Side-chain edits in a minibinder for a Megamonas transcriptional regulator

The target is a helix-turn-helix transcriptional regulator from Megamonas, or possibly one domain of it: KNPLHLGMGSMSKQYRLSKACTLLRKTSLSITDISYTVGFQHAPYFTKLFTQYIGETPSEYRKEYMRFGEDSFS

The starting design is an 86-residue minibinder: SPARRAELAAIAAEIEEIEDAIVAALSLLYPEDPAAPPPTTTEITTATATLATLRRRLQRLLKRLKKLGEEKLIRRVRTNLWFVAD

The two are predicted to dock like this:
Amino acid sequence: KNPLHLGMGSMSKQYRLSKACTLLRKTSLSITDISYTVGFQHAPYFTKLFTQYIGETPSEYRKEYMRFGEDSFS
Amino acid sequence: SPARRAELAAIAAEIEEIEDAIVAALSLLYPEDPAAPPPTTTEITTATATLATLRRRLQRLLKRLKKLGEEKLIRRVRTNLWFVAD
Repeated sequence: KNPLHLGMGSMSKQYRLSKACTLLRKTSLSITDISYTVGFQHAPYFTKLFTQYIGETPSEYRKEYMRFGEDSFS
Repeated sequence: SPARRAELAAIAAEIEEIEDAIVAALSLLYPEDPAAPPPTTTEITTATATLATLRRRLQRLLKRLKKLGEEKLIRRVRTNLWFVAD
């Protein structure tokens, strides 16, 4: 029924984190807003998971790869 | 060196192009609207082929970055390889 059944669980996490990276680079949305936009219920868990897989916090990622500097926590 | 900075800038731009393409291909495979019909066989085949091409481009960029020793871009490419892992 699910057309990508075999890859959906794993790819869903990969999709959510890839979308989060794009939002961090291209928008001024807060880290909290991004976490909810990509489907996490708890921003601290999103931050932990993001850091685990991406290798840096969402704040650090944004600061490094975005020219806007919208993260005031840096 | 200016030549090194120019090469790294070009690689960063290509990474960003690839990142946008990854999100586009994955969004086709995972429709956000639960009422939307599932992707067709053609859409799955096209997205899968696109992801495979993007994986190969990332692998080539990783080889170049390892020679340059730029750890932050190496990490960025490895993250994207994880996004498109089969």

The binder's first helix and the following loop meet target Tyr15 and the basic Lys19, Arg25 and Lys26. Its third helix runs from a largely nonpolar patch around target Leu17, Cys21 and Ile54 toward the acidic Glu56 and Glu64. All structures and outcomes here come from computation rather than experiment. Each round edits the running best, initially the starting design, and only improvements are carried forward.

1. With F83L, the modelled interface deteriorates. In the binder's third helix, Phe83 lies against target Gln14, Leu17, Ser18, Cys21 and Ile54. Leucine retains only Ser18 and Ile54, suggesting that it is too small to cover the patch.

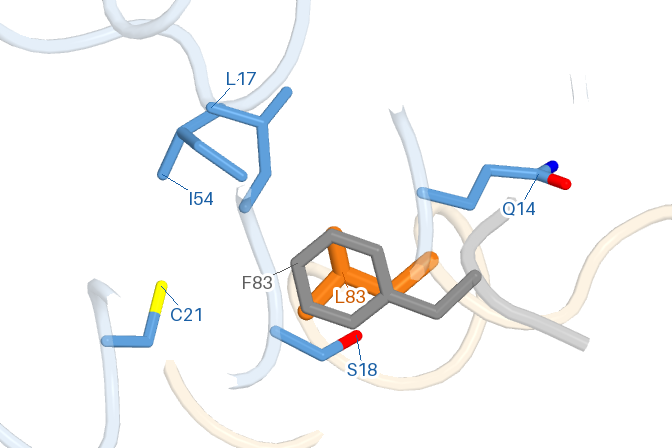
F83L is shown with the old side chain gray, the new one orange, and target residues including Leu17, Cys21 and Ile54 blue. Each close-up shows one of several predicted models, with close polar atoms joined by dashes; only those that persist from model to model count as bonds in the text.

2. R76T makes the modelled interface deteriorate sharply. Binder Arg76 rests against target Tyr65, despite the nearby positive charge of target Arg25. Threonine may be too short to replace it, but the variant cannot be placed reliably.

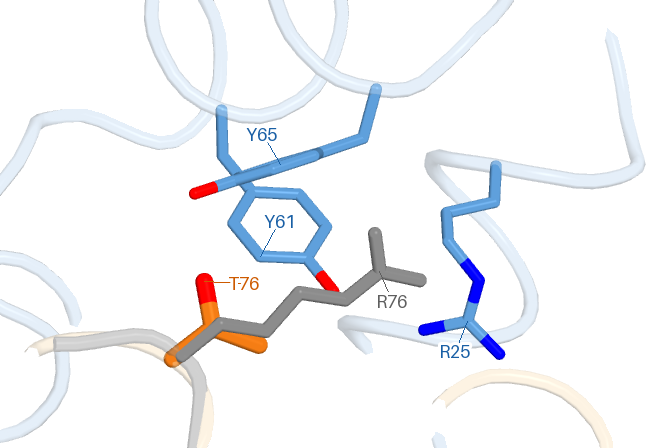
R76T is overlaid on the earlier design's pose beside target Arg25, Tyr61 and Tyr65.

3. After R75V, the modelled interface deteriorates. Binder Arg75 touches target Gly55 and forms a salt bridge with Glu56, whereas valine only grazes Ile54. New contacts from binder Ala12 and Leu73 to target Phe73 apparently cannot offset the lost charge pair.

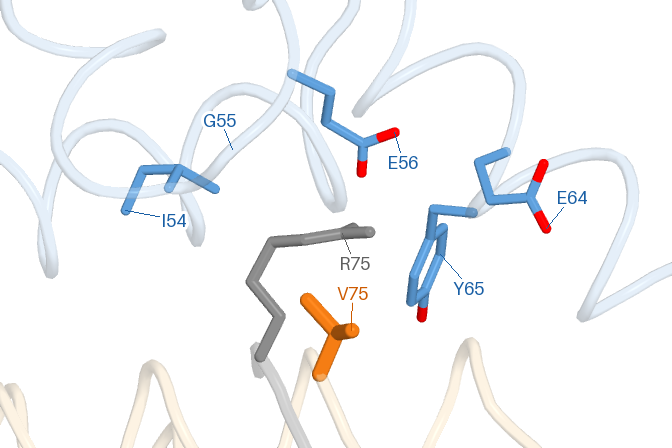
R75V appears with target Ile54, Gly55 and Glu56.

4. Under D20N+L26R+Y30S+F83S, the modelled interface deteriorates greatly, and no dependable pose emerges. The edits remove the acid that pairs with target Arg25 and Lys26, two side chains covering target Tyr15, and the binder's Phe83 ring. Their individual costs cannot be separated.

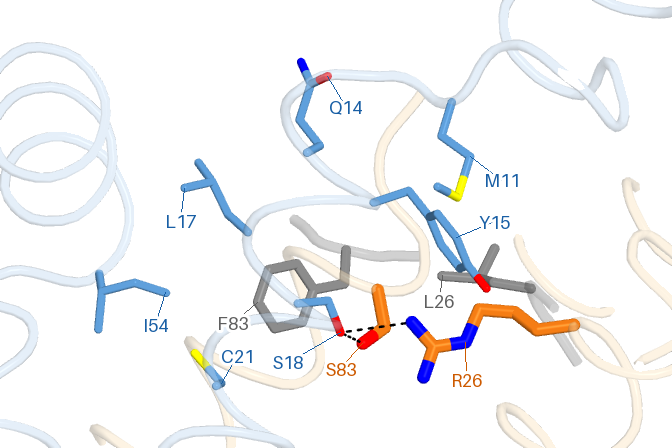
F83S and L26R are drawn with target Met11, Tyr15, Leu17 and Ile54.

5. F83I causes the modelled interface to deteriorate. The variant's placement is uncertain, but branched isoleucine plausibly fails to match the ring's broad coverage around target Leu17 and Cys21.

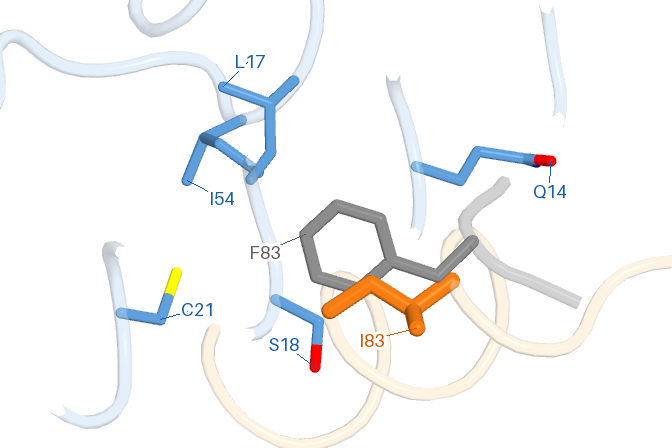
F83I is shown among target Leu17, Ser18, Cys21 and Ile54.

6. With E32F, the modelled interface deteriorates. Glu32, in the binder's loop, hydrogen-bonds to target Tyr15 and pairs with Lys19. Phenylalanine touches both and reaches target Val38 in a shifted pose, but supplies neither polar interaction, which probably explains the decline.

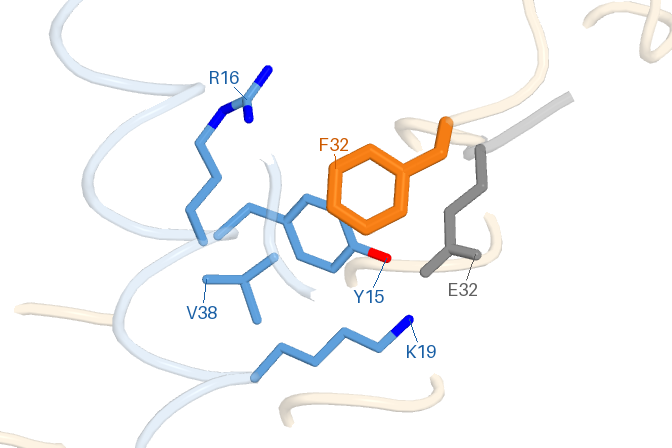
E32F appears beside target Tyr15, Lys19 and Val38.

7. K72M improves the modelled interface and joins the running best. Like lysine, methionine at this third-helix position lies against target Glu64, but it also meets target Phe68, as binder Glu70 now does. A flexible nonpolar chain plausibly suits that aromatic neighbour.

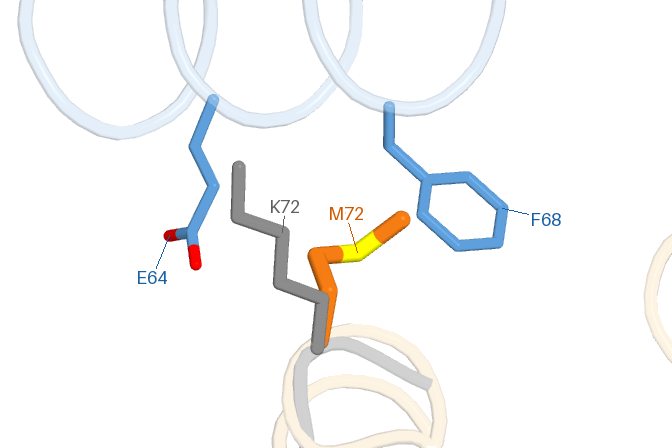
K72M is shown with target Glu64 and Phe68, the old binder overlaid on the new pose.

8. With E32D+E70S+T79I+W82I, the modelled interface improves, and all four edits are carried forward. Binder Asp32 preserves the polar bonds to target Tyr15 and Lys19, while binder Ile79 adds target Tyr61 to threonine's contact with Ile54. Binder Ile82 covers less than tryptophan but keeps target Tyr53 and a backbone hydrogen bond to Gln14. Binder Ser70 gives up target Phe68. The pose shifts, and binder Met72 gains packing and a backbone hydrogen bond with target Tyr65. No single edit can be credited.

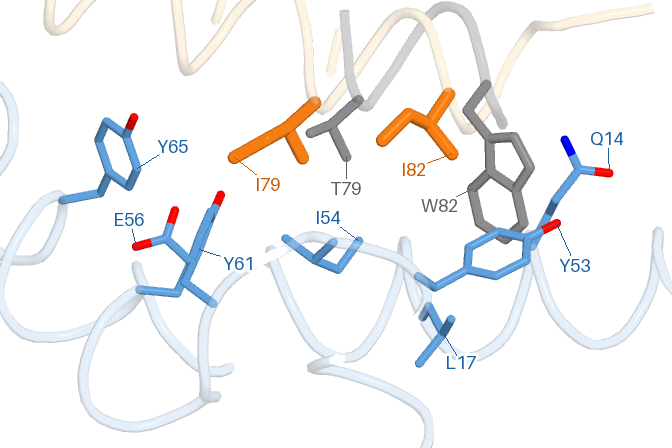
W82I and T79I are drawn with target Gln14, Tyr53, Ile54 and Tyr61.

9. S70D+M72K+I79T+F83L makes the modelled interface deteriorate steeply. Binder Lys72 loses target Phe68 and Ser72, although it bonds to the Glu64 backbone. Binder Thr79 loses target Tyr61, and binder Leu83 no longer packs against target Gln14 or Cen21. Binder position 70 has no lasting contact either way. The accumulated loss of packing is a likely cause.

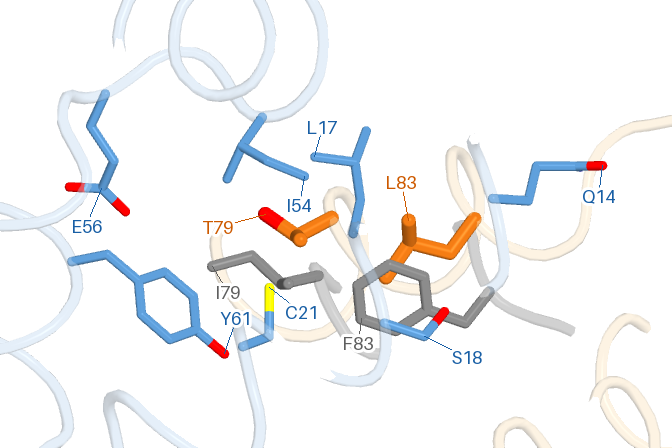
F83L and I79T appear with target Leu17, Cys21, Ile54 and Tyr61.

10. After E19Q+L73Y+I79M+A85E, the modelled interface deteriorates sharply. The edits neutralize a partner of target Arg25, reshape side chains touching target Phe68, Phe73, Ile54 and Tyr61, and put an acid near target Gln14. Without a reliable pose, the cause remains open.

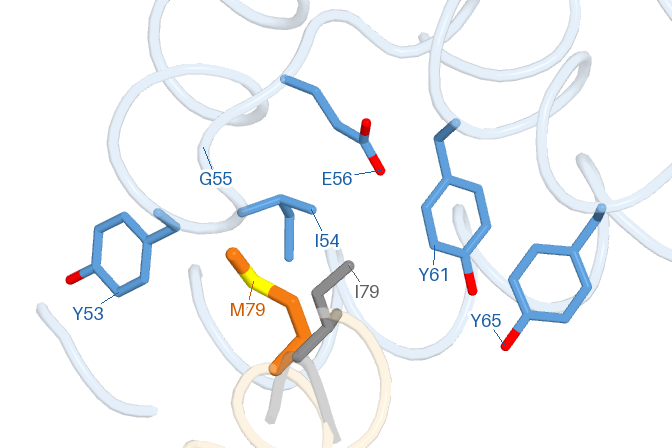
I79M is shown beside target Ile54, Tyr61 and Tyr65.

11. With L26I+M72I+R76Q+F83M, the modelled interface deteriorates greatly. In the running best, binder Leu26 touches target Tyr15, binder Met72 and Arg76 both engage target Tyr65, and binder Phe83 covers the nonpolar patch. All three regions change together, and the variant has no trustworthy placement.

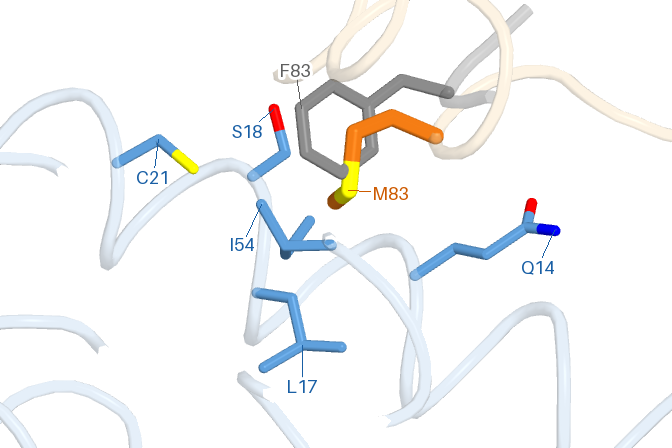
F83M is drawn among target Leu17, Cys21 and Ile54.

12. S27G causes the modelled interface to deteriorate. Ser27 in the binder's first helix rests on target Tyr15, which glycine scarcely reaches. Glycine may also destabilize the helix.

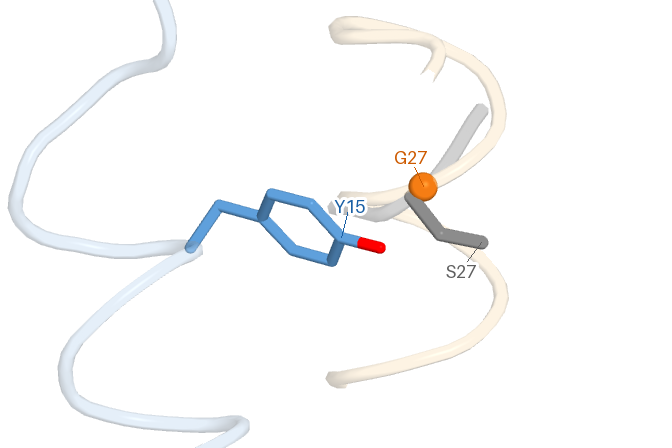
S27G appears next to target Tyr15.

13. Under R75K, the modelled interface deteriorates. Binder Arg75 by now pairs with target Glu64 and hydrogen-bonds to Tyr65. Lysine pairs with both target Glu56 and Glu64, but the Tyr65 bond disappears, as does the one from the binder's Met72 backbone. Positive charge alone seems insufficient.

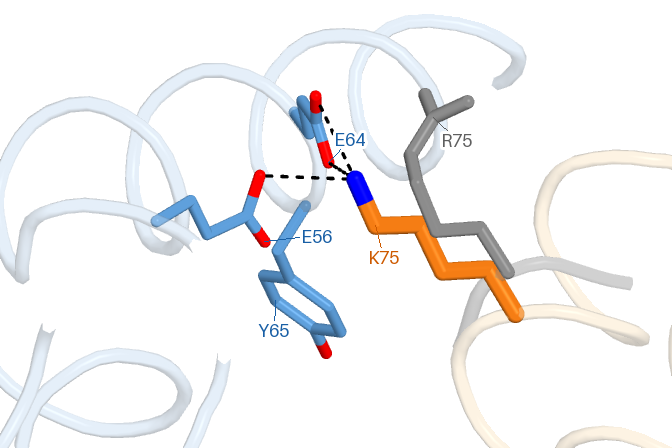
R75K is shown with target Glu56, Glu64 and Tyr65.

14. With E16A, the modelled interface deteriorates. Neither side chain at this first-helix position holds a steady target contact, so direct contacts do not explain the result. Elsewhere, binder Met72 loses its backbone bond to target Tyr65 while binder Arg75 gains packing against target Glu64, so the effect may be indirect.

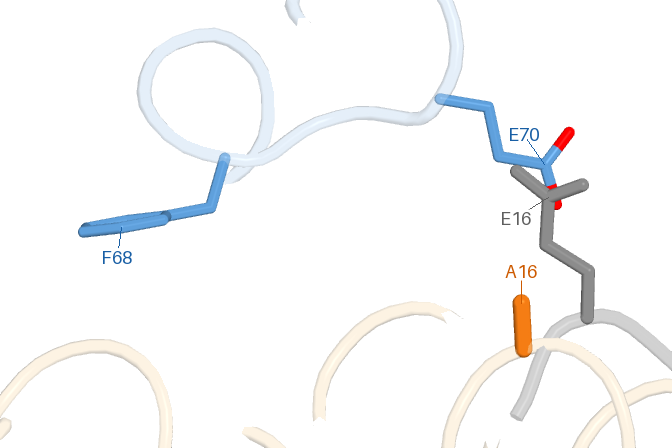
E16A is drawn with target Phe68 and Glu70.

15. M72R improves the modelled interface and enters the running best. Arginine gives up methionine's contacts with target Phe68 and Ser72 but keeps those with Glu64 and Tyr65. It adds a salt bridge to target Glu64 and a hydrogen bond to that residue's backbone, which appear to outweigh the lost packing.

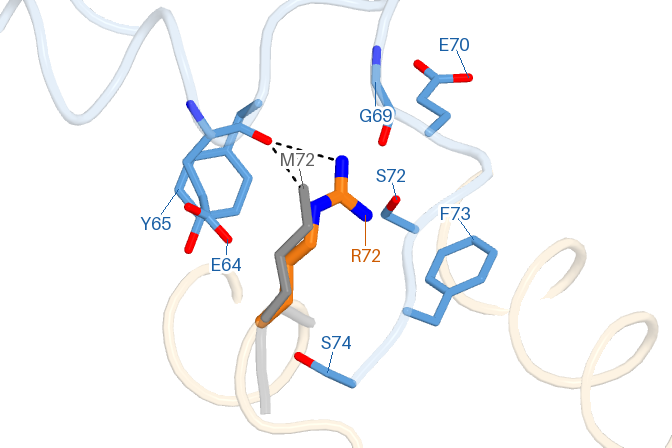
M72R appears with target Glu64, Tyr65 and Ser72.

16. When F83L is applied to this running best, the modelled interface deteriorates. Leucine makes a backbone bond to target Gln14 but loses the ring's packing against Gln14 and Cen21. Binder Arg72 also loses its bond to target Tyr65 and approaches the like-charged target Arg67, whose salt bridge with binder Glu16 breaks. As in round 1, leucine seems to underfill the patch.

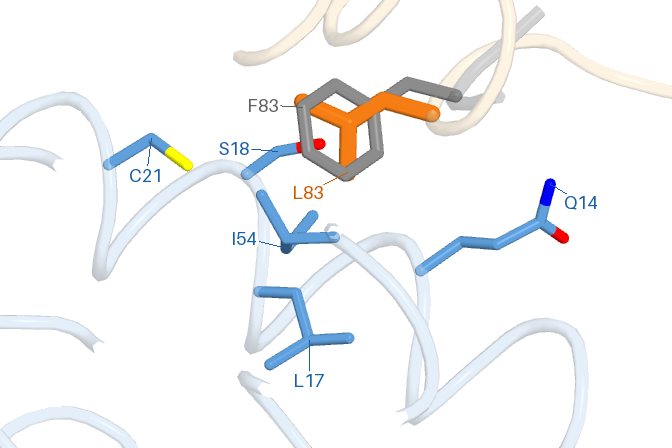
F83L is shown against target Gln14, Leu17, Cys21 and Ile54.

17. E19D makes the modelled interface deteriorate sharply. Aspartate in the first helix keeps glutamate's packing and salt bridge with target Arg25, so its own contacts do not explain the drop. Binder Glu16 switches from target Arg67 to Arg25, and binder Ile82 loses target Tyr53, suggesting that the shorter acid forces wider adjustments.

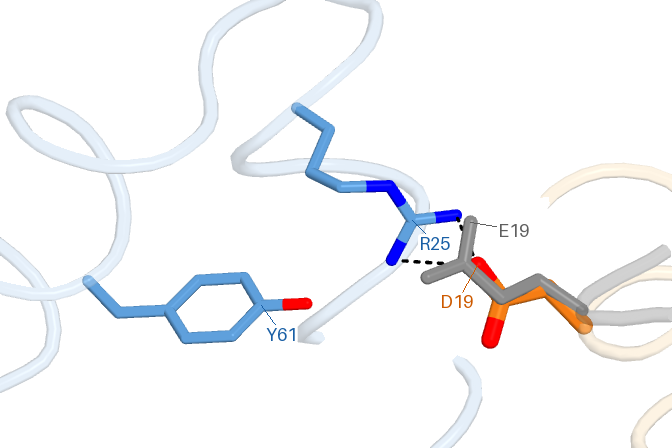
E19D is drawn beside target Arg25 and Tyr61.

18. After R75P, the modelled interface deteriorates. Proline forfeits the salt bridge to target Glu64 and only brushes Tyr65, while binder Arg72 stops packing against target Glu64. Lacking a backbone amide hydrogen, proline may also distort the third helix.

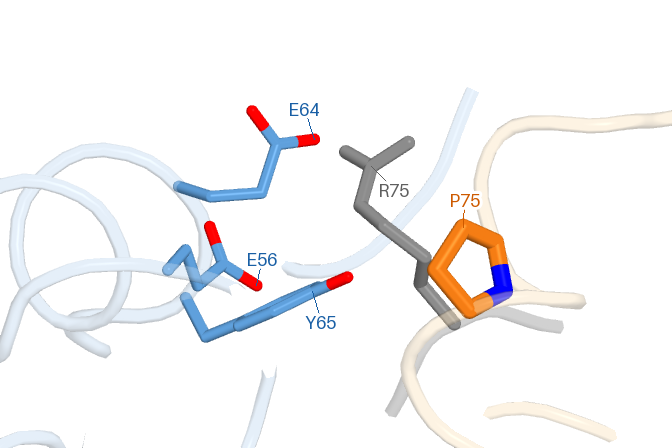
R75P appears with target Glu56, Glu64 and Tyr65.

19. With S27Y+S70Q+F83Y+A85H, the modelled interface deteriorates greatly. The edits enlarge side chains near target Tyr15, Phe73 and Gln14 and add a hydroxyl to the ring on the nonpolar patch. Crowding is possible, but the pose is too uncertain to show it.

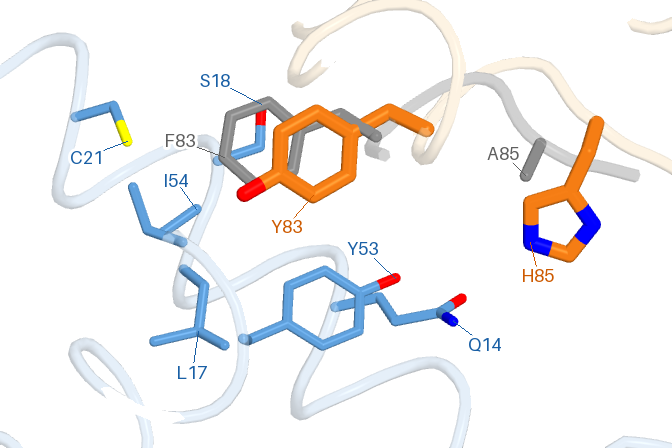
F83Y and A85H are shown with target Gln14, Leu17, Tyr53 and Ile54.

The overall best design comes from round 15 and carries E32D+E70S+K72R+T79I+W82I. Its modelled interface is greatly improved over the start and is predicted with confidence.

Its sequence is: SPARRAELAAIAAEIEEIEDAIVAALSLLYPDDPAAPPPTTTEITTATATLATLRRRLQRLLKRLKKLGSERLIRRVRINLIFVAD

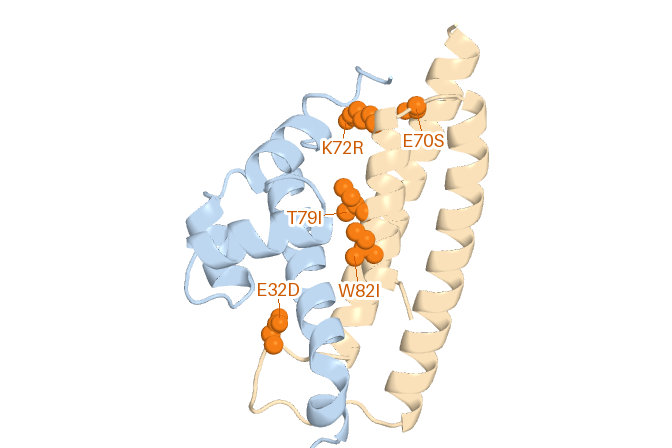
The final complex shows the target in pale blue, the binder in pale orange, and side chains that differ from the start as orange spheres.

For this target, the predictions favor a nonpolar centre flanked by well-fitted charges. In the binder's third helix, they prefer Phe83 over leucine or isoleucine against target Leu17, Cys21 and Ile54. Binder Ile79 and Ile82 extend that surface, though their support comes only from combined edits. Around target Glu64 and Tyr65, arginine is the best residue tried at binder positions 72, 75 and 76, probably because it combines reach with hydrogen bonding.

Along the binder's first helix and loop, the predictions favor keeping Glu16, a full-length Glu19 for target Arg25, and an acid at position 32 for target Tyr15 and Lys19, with binder Leu26, Ser27 and Tyr30 around the same tyrosine. They argue against shortening the acid at position 19, trading the loop's acid for an aromatic ring, and putting glycine or proline at helical contact positions.